Designing a nanobody against ParE

The target is the plasmid stabilization protein ParE, and the sequence used here may cover only one domain of it. The nanobody's site is mostly helical, with a little strand and loop, and mixes hydrophobic side chains with charged ones.

Target sequence: MRIVWTVCARQKRDQAIEYVAQESLRPAFNQLNEIELQADRLLEHPNMGRPGKIRGTRELVIRHTPFIIGCRVKGDVVQIVRFLHGAQNR

Starting nanobody (VHH): EVQLVESGGGVVQPGGSLRLSCAASGFTSDRYAMYWYRQAAGIERELIATINTDGFKLYVDSVKGRFTISRDNSENTMYLQMNSLRAEDTGLYYCARPDGSNAYYSYWGQGTLVTVSS

Co-folded model of the target and the binder:
Amino acid sequence: MRIVWTVCARQKRDQAIEYVAQESLRPAFNQLNEIELQADRLLEHPNMGRPGKIRGTRELVIRHTPFIIGCRVKGDVVQIVRFLHGAQNR
Amino acid sequence: EVQLVESGGGVVQPGGSLRLSCAASGFTSDRYAMYWYRQAAGIERELIATINTDGFKLYVDSVKGRFTISRDNSENTMYLQMNSLRAEDTGLYYCARPDGSNAYYSYWGQGTLVTVSS
């Protein structure tokens, strides 16, 4: 299994990280690192997190960041389909 | 065992270019974000560039537009192309990899020295 980001989710992640970097570079690096490491756990535990708002998806809250990712299993791939800021979503 | 070995440092004139390499072993480098740091004498290490697992790149303002981070997955090697070098770029350059979800415990190489002097 492997992780694949949709273009939309990747663009939103990158935009959020660039925004954080404008204020402070170290938190931006740390948050990007957290996102990647915690998303990688979906390879061993693809059903972790909670049921997502979109049918057939799950949401993973990224610890130590304000971010949430939405994902689904599609064949041999865990696809990251959503990226959002938790304060804006809840 | 995770190992990182930097190379490609040297002495160059202002305005010159260098390409640094970071050879990785003990892990697959495209599975991790990778970092470049530099350290001038008497100053703390400064994080200057990162490349994540899908190629997103982030730079500090002082090197943006002059330095380019890249990765060759077939060689398990990360690079830093340094153009338009300035005297203030002089220092010891390290590559690094994060240590799990705790960014404070990065794996480090031994560094490669870059000297920019006329």

All structures and changes in binding described here are computed predictions, with nothing measured in the lab. Residues are numbered sequentially along each chain, not by an antibody scheme. Substitutions are always in the nanobody, and each variant is made from and compared with the current lead, initially the starting design.

F56H/G100L is predicted to impair binding severely. In the lead, Phe56 of CDR2 rests against target Asp14, Ile17, Glu18 and Leu32, while Gly100 of CDR3 only grazes target Leu37. The variant has no reliable placement on ParE. A smaller, more polar histidine may cover that patch poorly, or the leucine may crowd the interface.

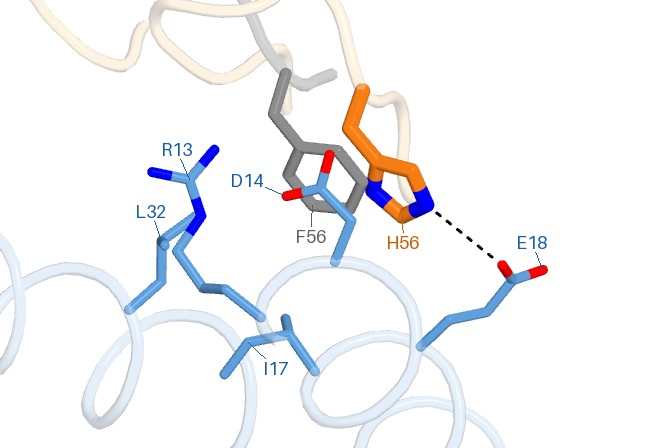
F56H beside target Asp14, Ile17, Glu18 and Leu32, with the old side chain in gray, the new one in orange and target residues in blue. Dashes in these pictures mark polar contacts in a single prediction; only those that persist from model to model count as bonds in the text.

T53S/S106D scores about level with the current lead and is not kept. Serine at CDR2 position 53 preserves both the backbone and side-chain hydrogen bonds to target Glu36, giving up only threonine's packing against it. This suggests that the hydroxyl matters more than the methyl group. CDR3 position 106 makes no lasting contact with either side chain.

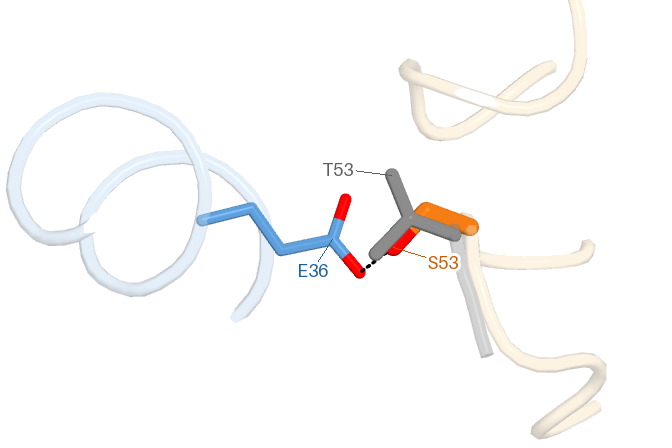
T53S next to target Glu36.

N52I is predicted to improve binding and becomes the current lead. Asn52 in CDR2 lies against target Leu32 and Glu36 and hydrogen-bonds to the glutamate. Isoleucine keeps the packing without that bond, and nanobody Tyr35 gains a hydrogen bond to target Asn33. A branched hydrocarbon probably suits the leucine and the nonpolar stem of the glutamate better than an amide does.

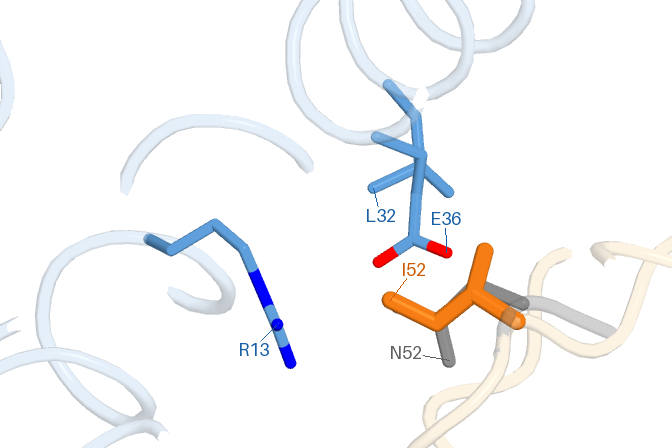
N52I among target Arg13, Leu32 and Glu36.

D54G/Y59R ranks far lower than the current lead. Of these CDR2 residues, Asp54 touches target Arg10 and forms a salt bridge with target Arg13, whereas Tyr59 hardly reaches target Leu25 and Phe29. Removing the carboxylate is a plausible cause, but the variant's position is too uncertain to read contacts from, and the new arginine may contribute.

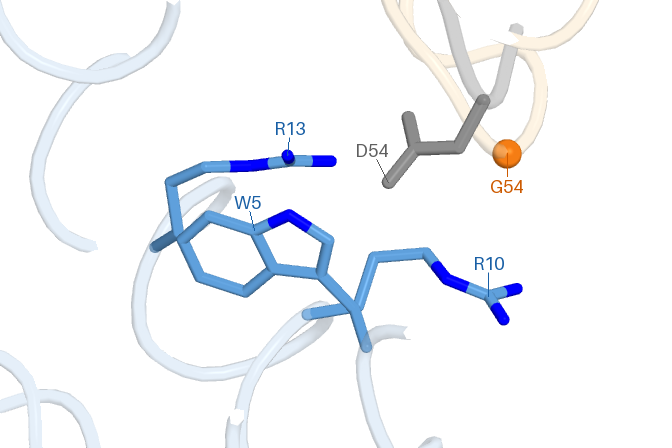
D54G with target Trp5, Arg10 and Arg13.

With Y105N, predicted affinity is essentially unchanged, and the lead stays as it is. Neither side chain at this CDR3 position holds a contact with ParE. Elsewhere, nanobody Tyr35 and Ala103 settle against target Asn33 and Glu34 respectively, and nanobody Thr53 loses its packing against target Glu36, with no evident net effect.

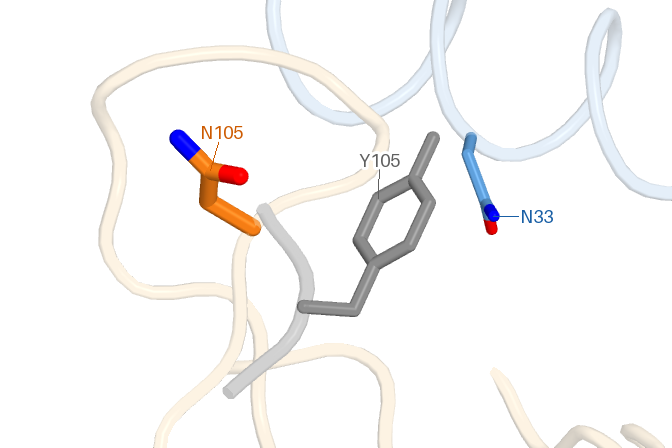
Y105N shown with target Asn33.

R31Y/A33I scores above the current lead, and both substitutions are carried forward. The old CDR1 residues make only glancing contact. The new Tyr31 lies against target Ile3, Glu36, Ala39 and Asp40 and hydrogen-bonds to target Trp5 and Glu36, while the new Ile33 meets target Leu32, Asn33 and Glu36. Nanobody Ser29 also gains a hydrogen bond to target Asp40, although nanobody Thr53 loses some packing. Both new side chains appear to fill underused space, so neither can take the credit alone.

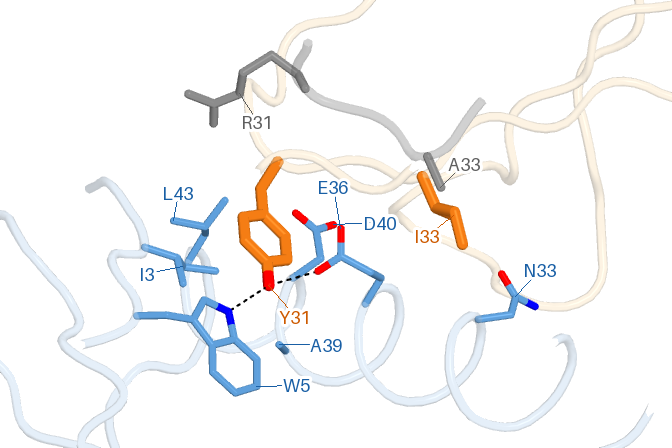
R31Y/A33I with target Ile3, Trp5, Asn33, Glu36, Ala39 and Asp40.

For Y35S/D54N, predicted affinity decreases sharply. In the lead, Tyr35 of CDR1 touches and hydrogen-bonds to target Asn33, and Asp54 of CDR2 forms salt bridges with target Arg10 and Arg13. No dependable complex emerges for the variant. Serine is probably too short to replace the tyrosine, and asparagine keeps the shape of aspartate but lacks its charge. Either loss could matter.

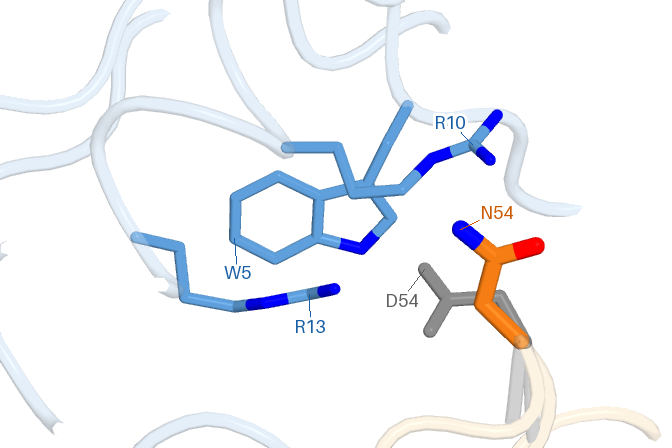
D54N near target Trp5, Arg10 and Arg13, with the variant superimposed on the earlier design's pose.

I52N/L58R scores far below the current lead. It undoes the favorable change at position 52 and replaces Leu58 of CDR2, which nestles among target Ile17, Ala28, Phe29 and Leu32. The variant cannot be placed with confidence. Burying a charged arginine in that hydrophobic patch is likely to be costly, on top of whatever the return to asparagine costs.

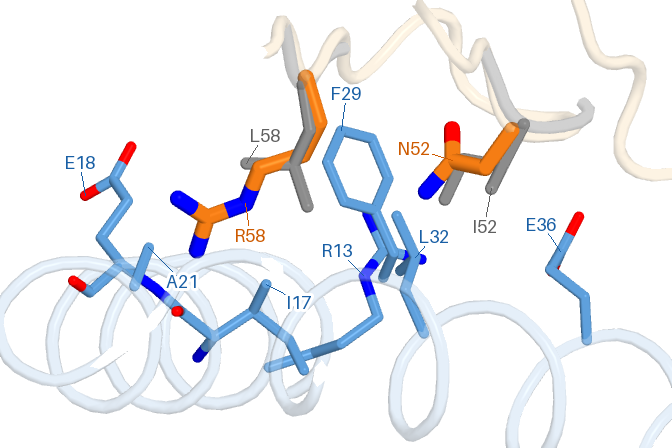
I52N/L58R overlaid on the earlier design's pose, with target Ile17, Phe29, Leu32 and Glu36.

F56W/A103F is predicted to impair binding greatly. The new Trp56 keeps the phenylalanine's partners and adds a hydrogen bond to target Asp14. In CDR3, Phe103 presses against target Glu34 and Leu37, where alanine only brushed the leucine. However, nanobody Ser29 loses its bond to target Asp40, and nanobody Tyr31 loses target Ile3 and Trp5. One or both larger rings may shift the nanobody, gaining local contact at the expense of CDR1.

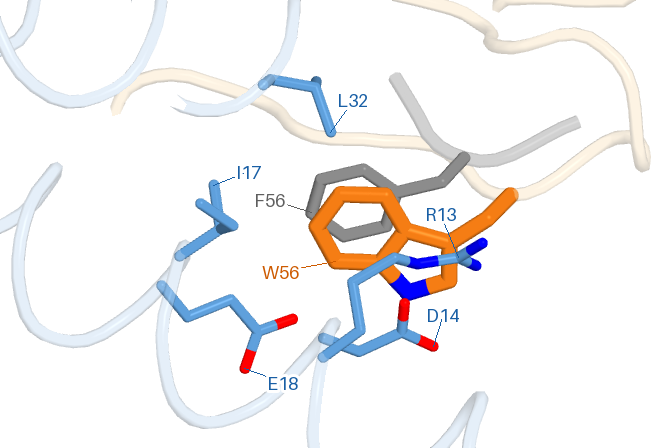
F56W beside target Asp14, Ile17, Glu18 and Leu32.

S29T/L58D ranks much lower than the current lead, and its binding geometry is unresolved. Threonine retains a hydroxyl that could in principle preserve the bond from nanobody Ser29 to target Asp40. Aspartate at position 58 seems the likelier problem, since it brings a charge to the nonpolar surface around target Ile17 and Phe29, but the two effects are not separated.

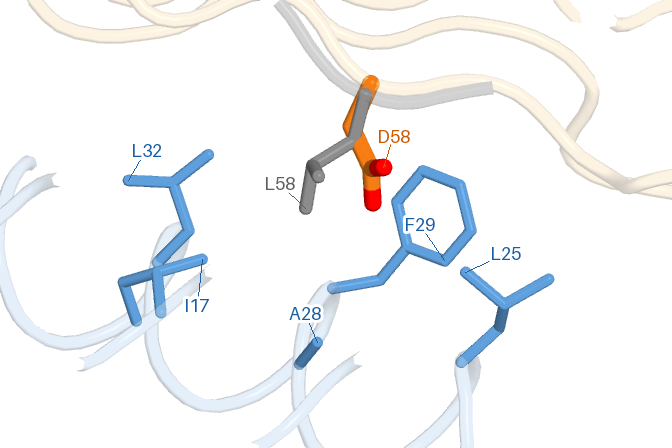
L58D among target Ile17, Ala28, Phe29 and Leu32, with the variant aligned to the earlier design's pose.

With S101E/S106L, predicted affinity increases, and the variant becomes the current lead. Neither CDR3 position touches ParE consistently before or after, so their own contacts do not explain the gain. Nearby, nanobody Tyr104 acquires a hydrogen bond to target Glu34, which may reflect a change in how the loop sits.

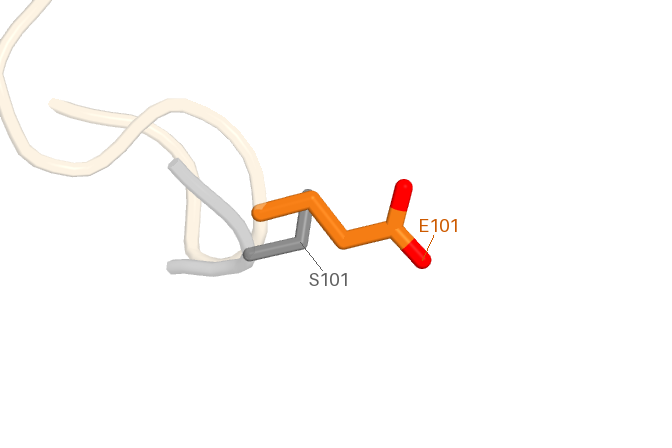
S101E, with no target residue close enough to be drawn.

Y31H/P98T scores below the current lead. Histidine touches and hydrogen-bonds to target Asp40 but gives up the tyrosine's contacts with target Ile3, Trp5, Glu36 and Ala39. In CDR3, Pro98 rests on target Leu37, whereas threonine merely skims target Asn33. Nanobody Ser29 also loses its bond to target Asp40, and nanobody Ile33 leaves target Leu32. Thinner contact across both loops probably accounts for the drop.

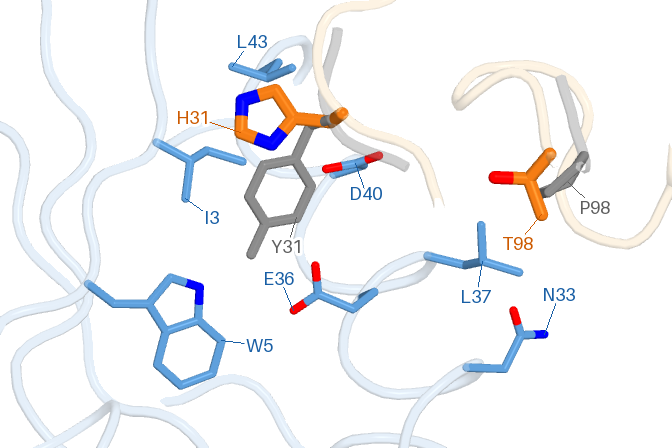
Y31H/P98T with target Ile3, Trp5, Asn33, Glu36, Leu37 and Asp40.

I33K/L58I brings a large decrease in predicted affinity, and no trustworthy arrangement of the complex is found. Lysine puts a charge where nanobody Ile33 fits against target Leu32, Asn33 and Glu36, and the nearby glutamate may not make up for the lost packing. Isoleucine at position 58 remains hydrophobic, but its different branching could fit target Ile17, Ala28 and Phe29 less well.

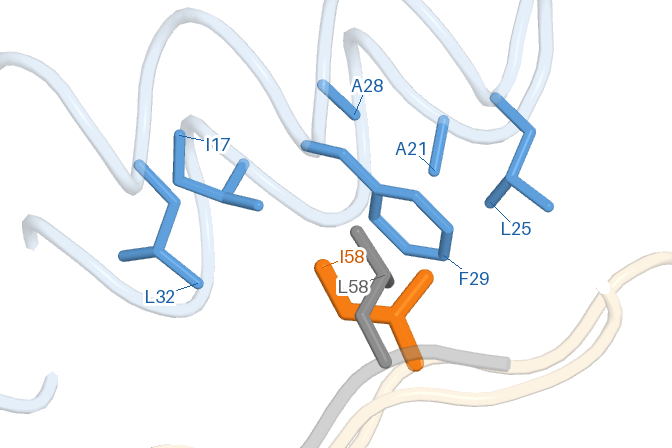
L58I among target Ile17, Ala28, Phe29 and Leu32.

Y32D/T53E is predicted to impair binding. In the lead, Tyr32 of CDR1 just reaches target Glu36, and Thr53 of CDR2 hydrogen-bonds to it through backbone and side chain. Neither acidic replacement keeps a stable contact, consistent with repulsion from that glutamate. Nanobody Tyr31 and Asp54 pick up target Leu37 and Arg10 respectively, but CDR1 loses its packing against target Ile3 and its hydrogen bonds to target Trp5 and Asp40.

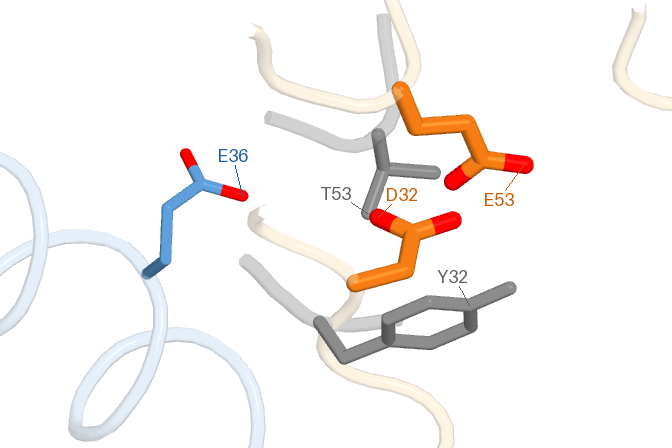
Y32D/T53E around target Glu36.

Y31R/I33L ranks lower than the current lead. Arginine touches target Ile3 and forms a salt bridge with target Asp40, but lacks the tyrosine's hydrogen bonds to target Trp5 and Glu36. Leucine keeps the same partners as isoleucine. Nanobody Tyr32 gains target Leu37, while nanobody Ser29 and Val60 lose target Asp40 and Phe29 respectively. The salt bridge seems a poor exchange for the tyrosine's network, though the shape of leucine may also count.

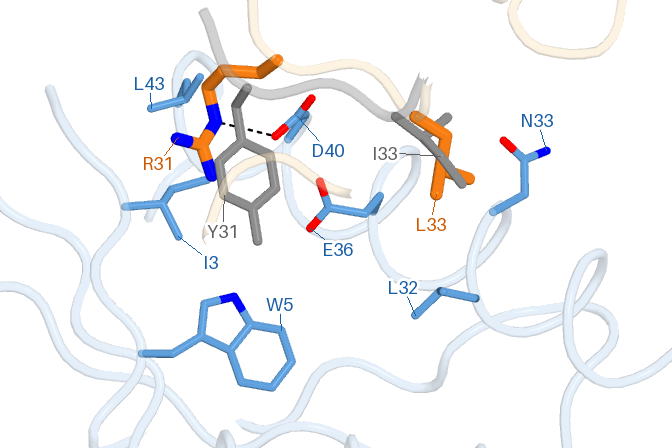
Y31R/I33L with target Ile3, Trp5, Leu32, Asn33, Glu36 and Asp40.

I33A/I52N, which restores two starting residues, scores far below the current lead. The asparagine regains its hydrogen bond to target Glu36, but the alanine makes only faint contact with target Asn33. CDR1 again loses target Ile3 and its bonds to target Trp5 and Asp40. The two isoleucines, which both meet target Leu32 and Glu36, may help hold the rest of that loop in place.

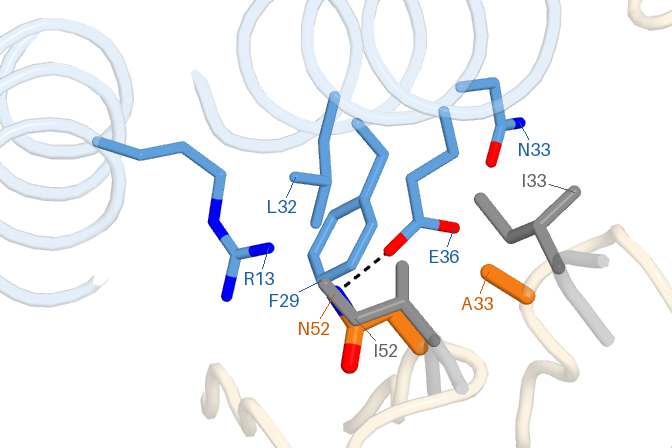
I33A/I52N beside target Arg13, Leu32, Asn33 and Glu36.

I33N/D54E is predicted to impair binding markedly, and the variant has no well-defined bound position. Asparagine puts a polar amide where nanobody Ile33 covers target Leu32 and its neighbors. Glutamate keeps the charge of nanobody Asp54, but its extra length could misalign the salt bridge to target Arg13. The cause could lie with either or both.

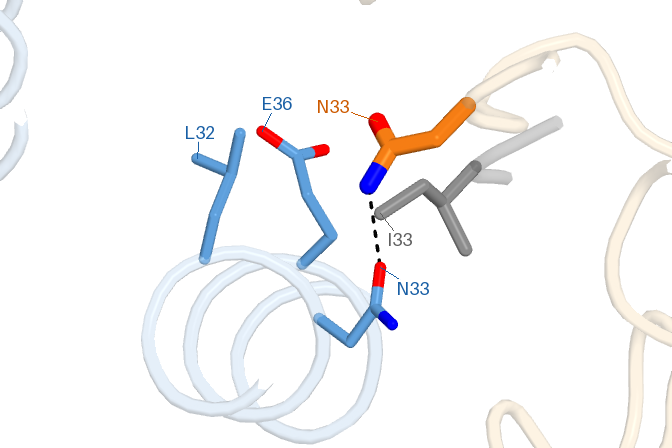
I33N next to target Leu32, Asn33 and Glu36.

The best design overall carries R31Y/A33I/N52I/S101E/S106L. It ranks far higher than the starting nanobody, and its interface is predicted with confidence.

Final nanobody: EVQLVESGGGVVQPGGSLRLSCAASGFTSDYYIMYWYRQAAGIERELIATIITDGFKLYVDSVKGRFTISRDNSENTMYLQMNSLRAEDTGLYYCARPDGENAYYLYWGQGTLVTVSS

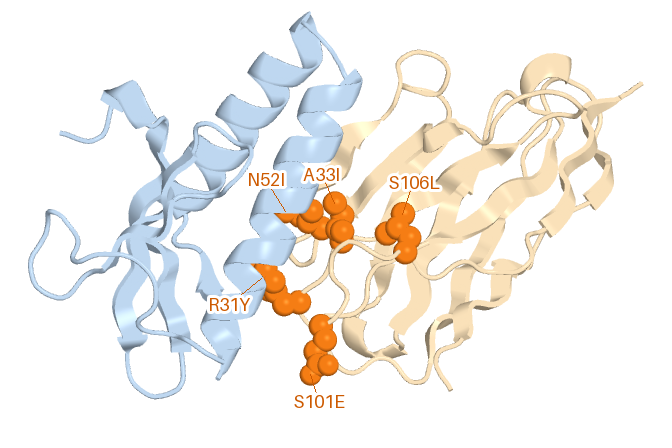
The whole final complex, with ParE in pale blue, the nanobody in pale orange and the side chains that differ from the start as orange spheres.

Against ParE, the predictions favor a binder that covers the hydrophobic surface around target Ile17, Leu25, Phe29 and Leu32. Isoleucines at nanobody positions 33 and 52 sit over target Leu32 and Glu36, and nanobody Leu47, Thr50, Phe56, Leu58 and Val60 extend the cover. At position 31 the favored residue is tyrosine, which combines broad packing with hydrogen bonds to target Trp5 and Glu36.

Around that core, the predictions favor matched polar partners: nanobody Asp54 for target Arg13, a small hydroxyl side chain at position 53 for target Glu36, and nanobody Ser29, Tyr35 and Tyr104 for target Asp40, Asn33 and Glu34 respectively. CDR3 positions 101, 105 and 106 tolerate change, and S101E/S106L appears to help indirectly.

The lower-ranked variants suggest avoiding charged or polar residues at nanobody positions 33 and 58, acids beside target Glu36, replacements for nanobody Asp54 or Phe56, and added bulk that disturbs the CDR1 contacts. These cautions all come from paired substitutions and remain inferences about any one position. Among the predicted gains, only N52I is shown on its own.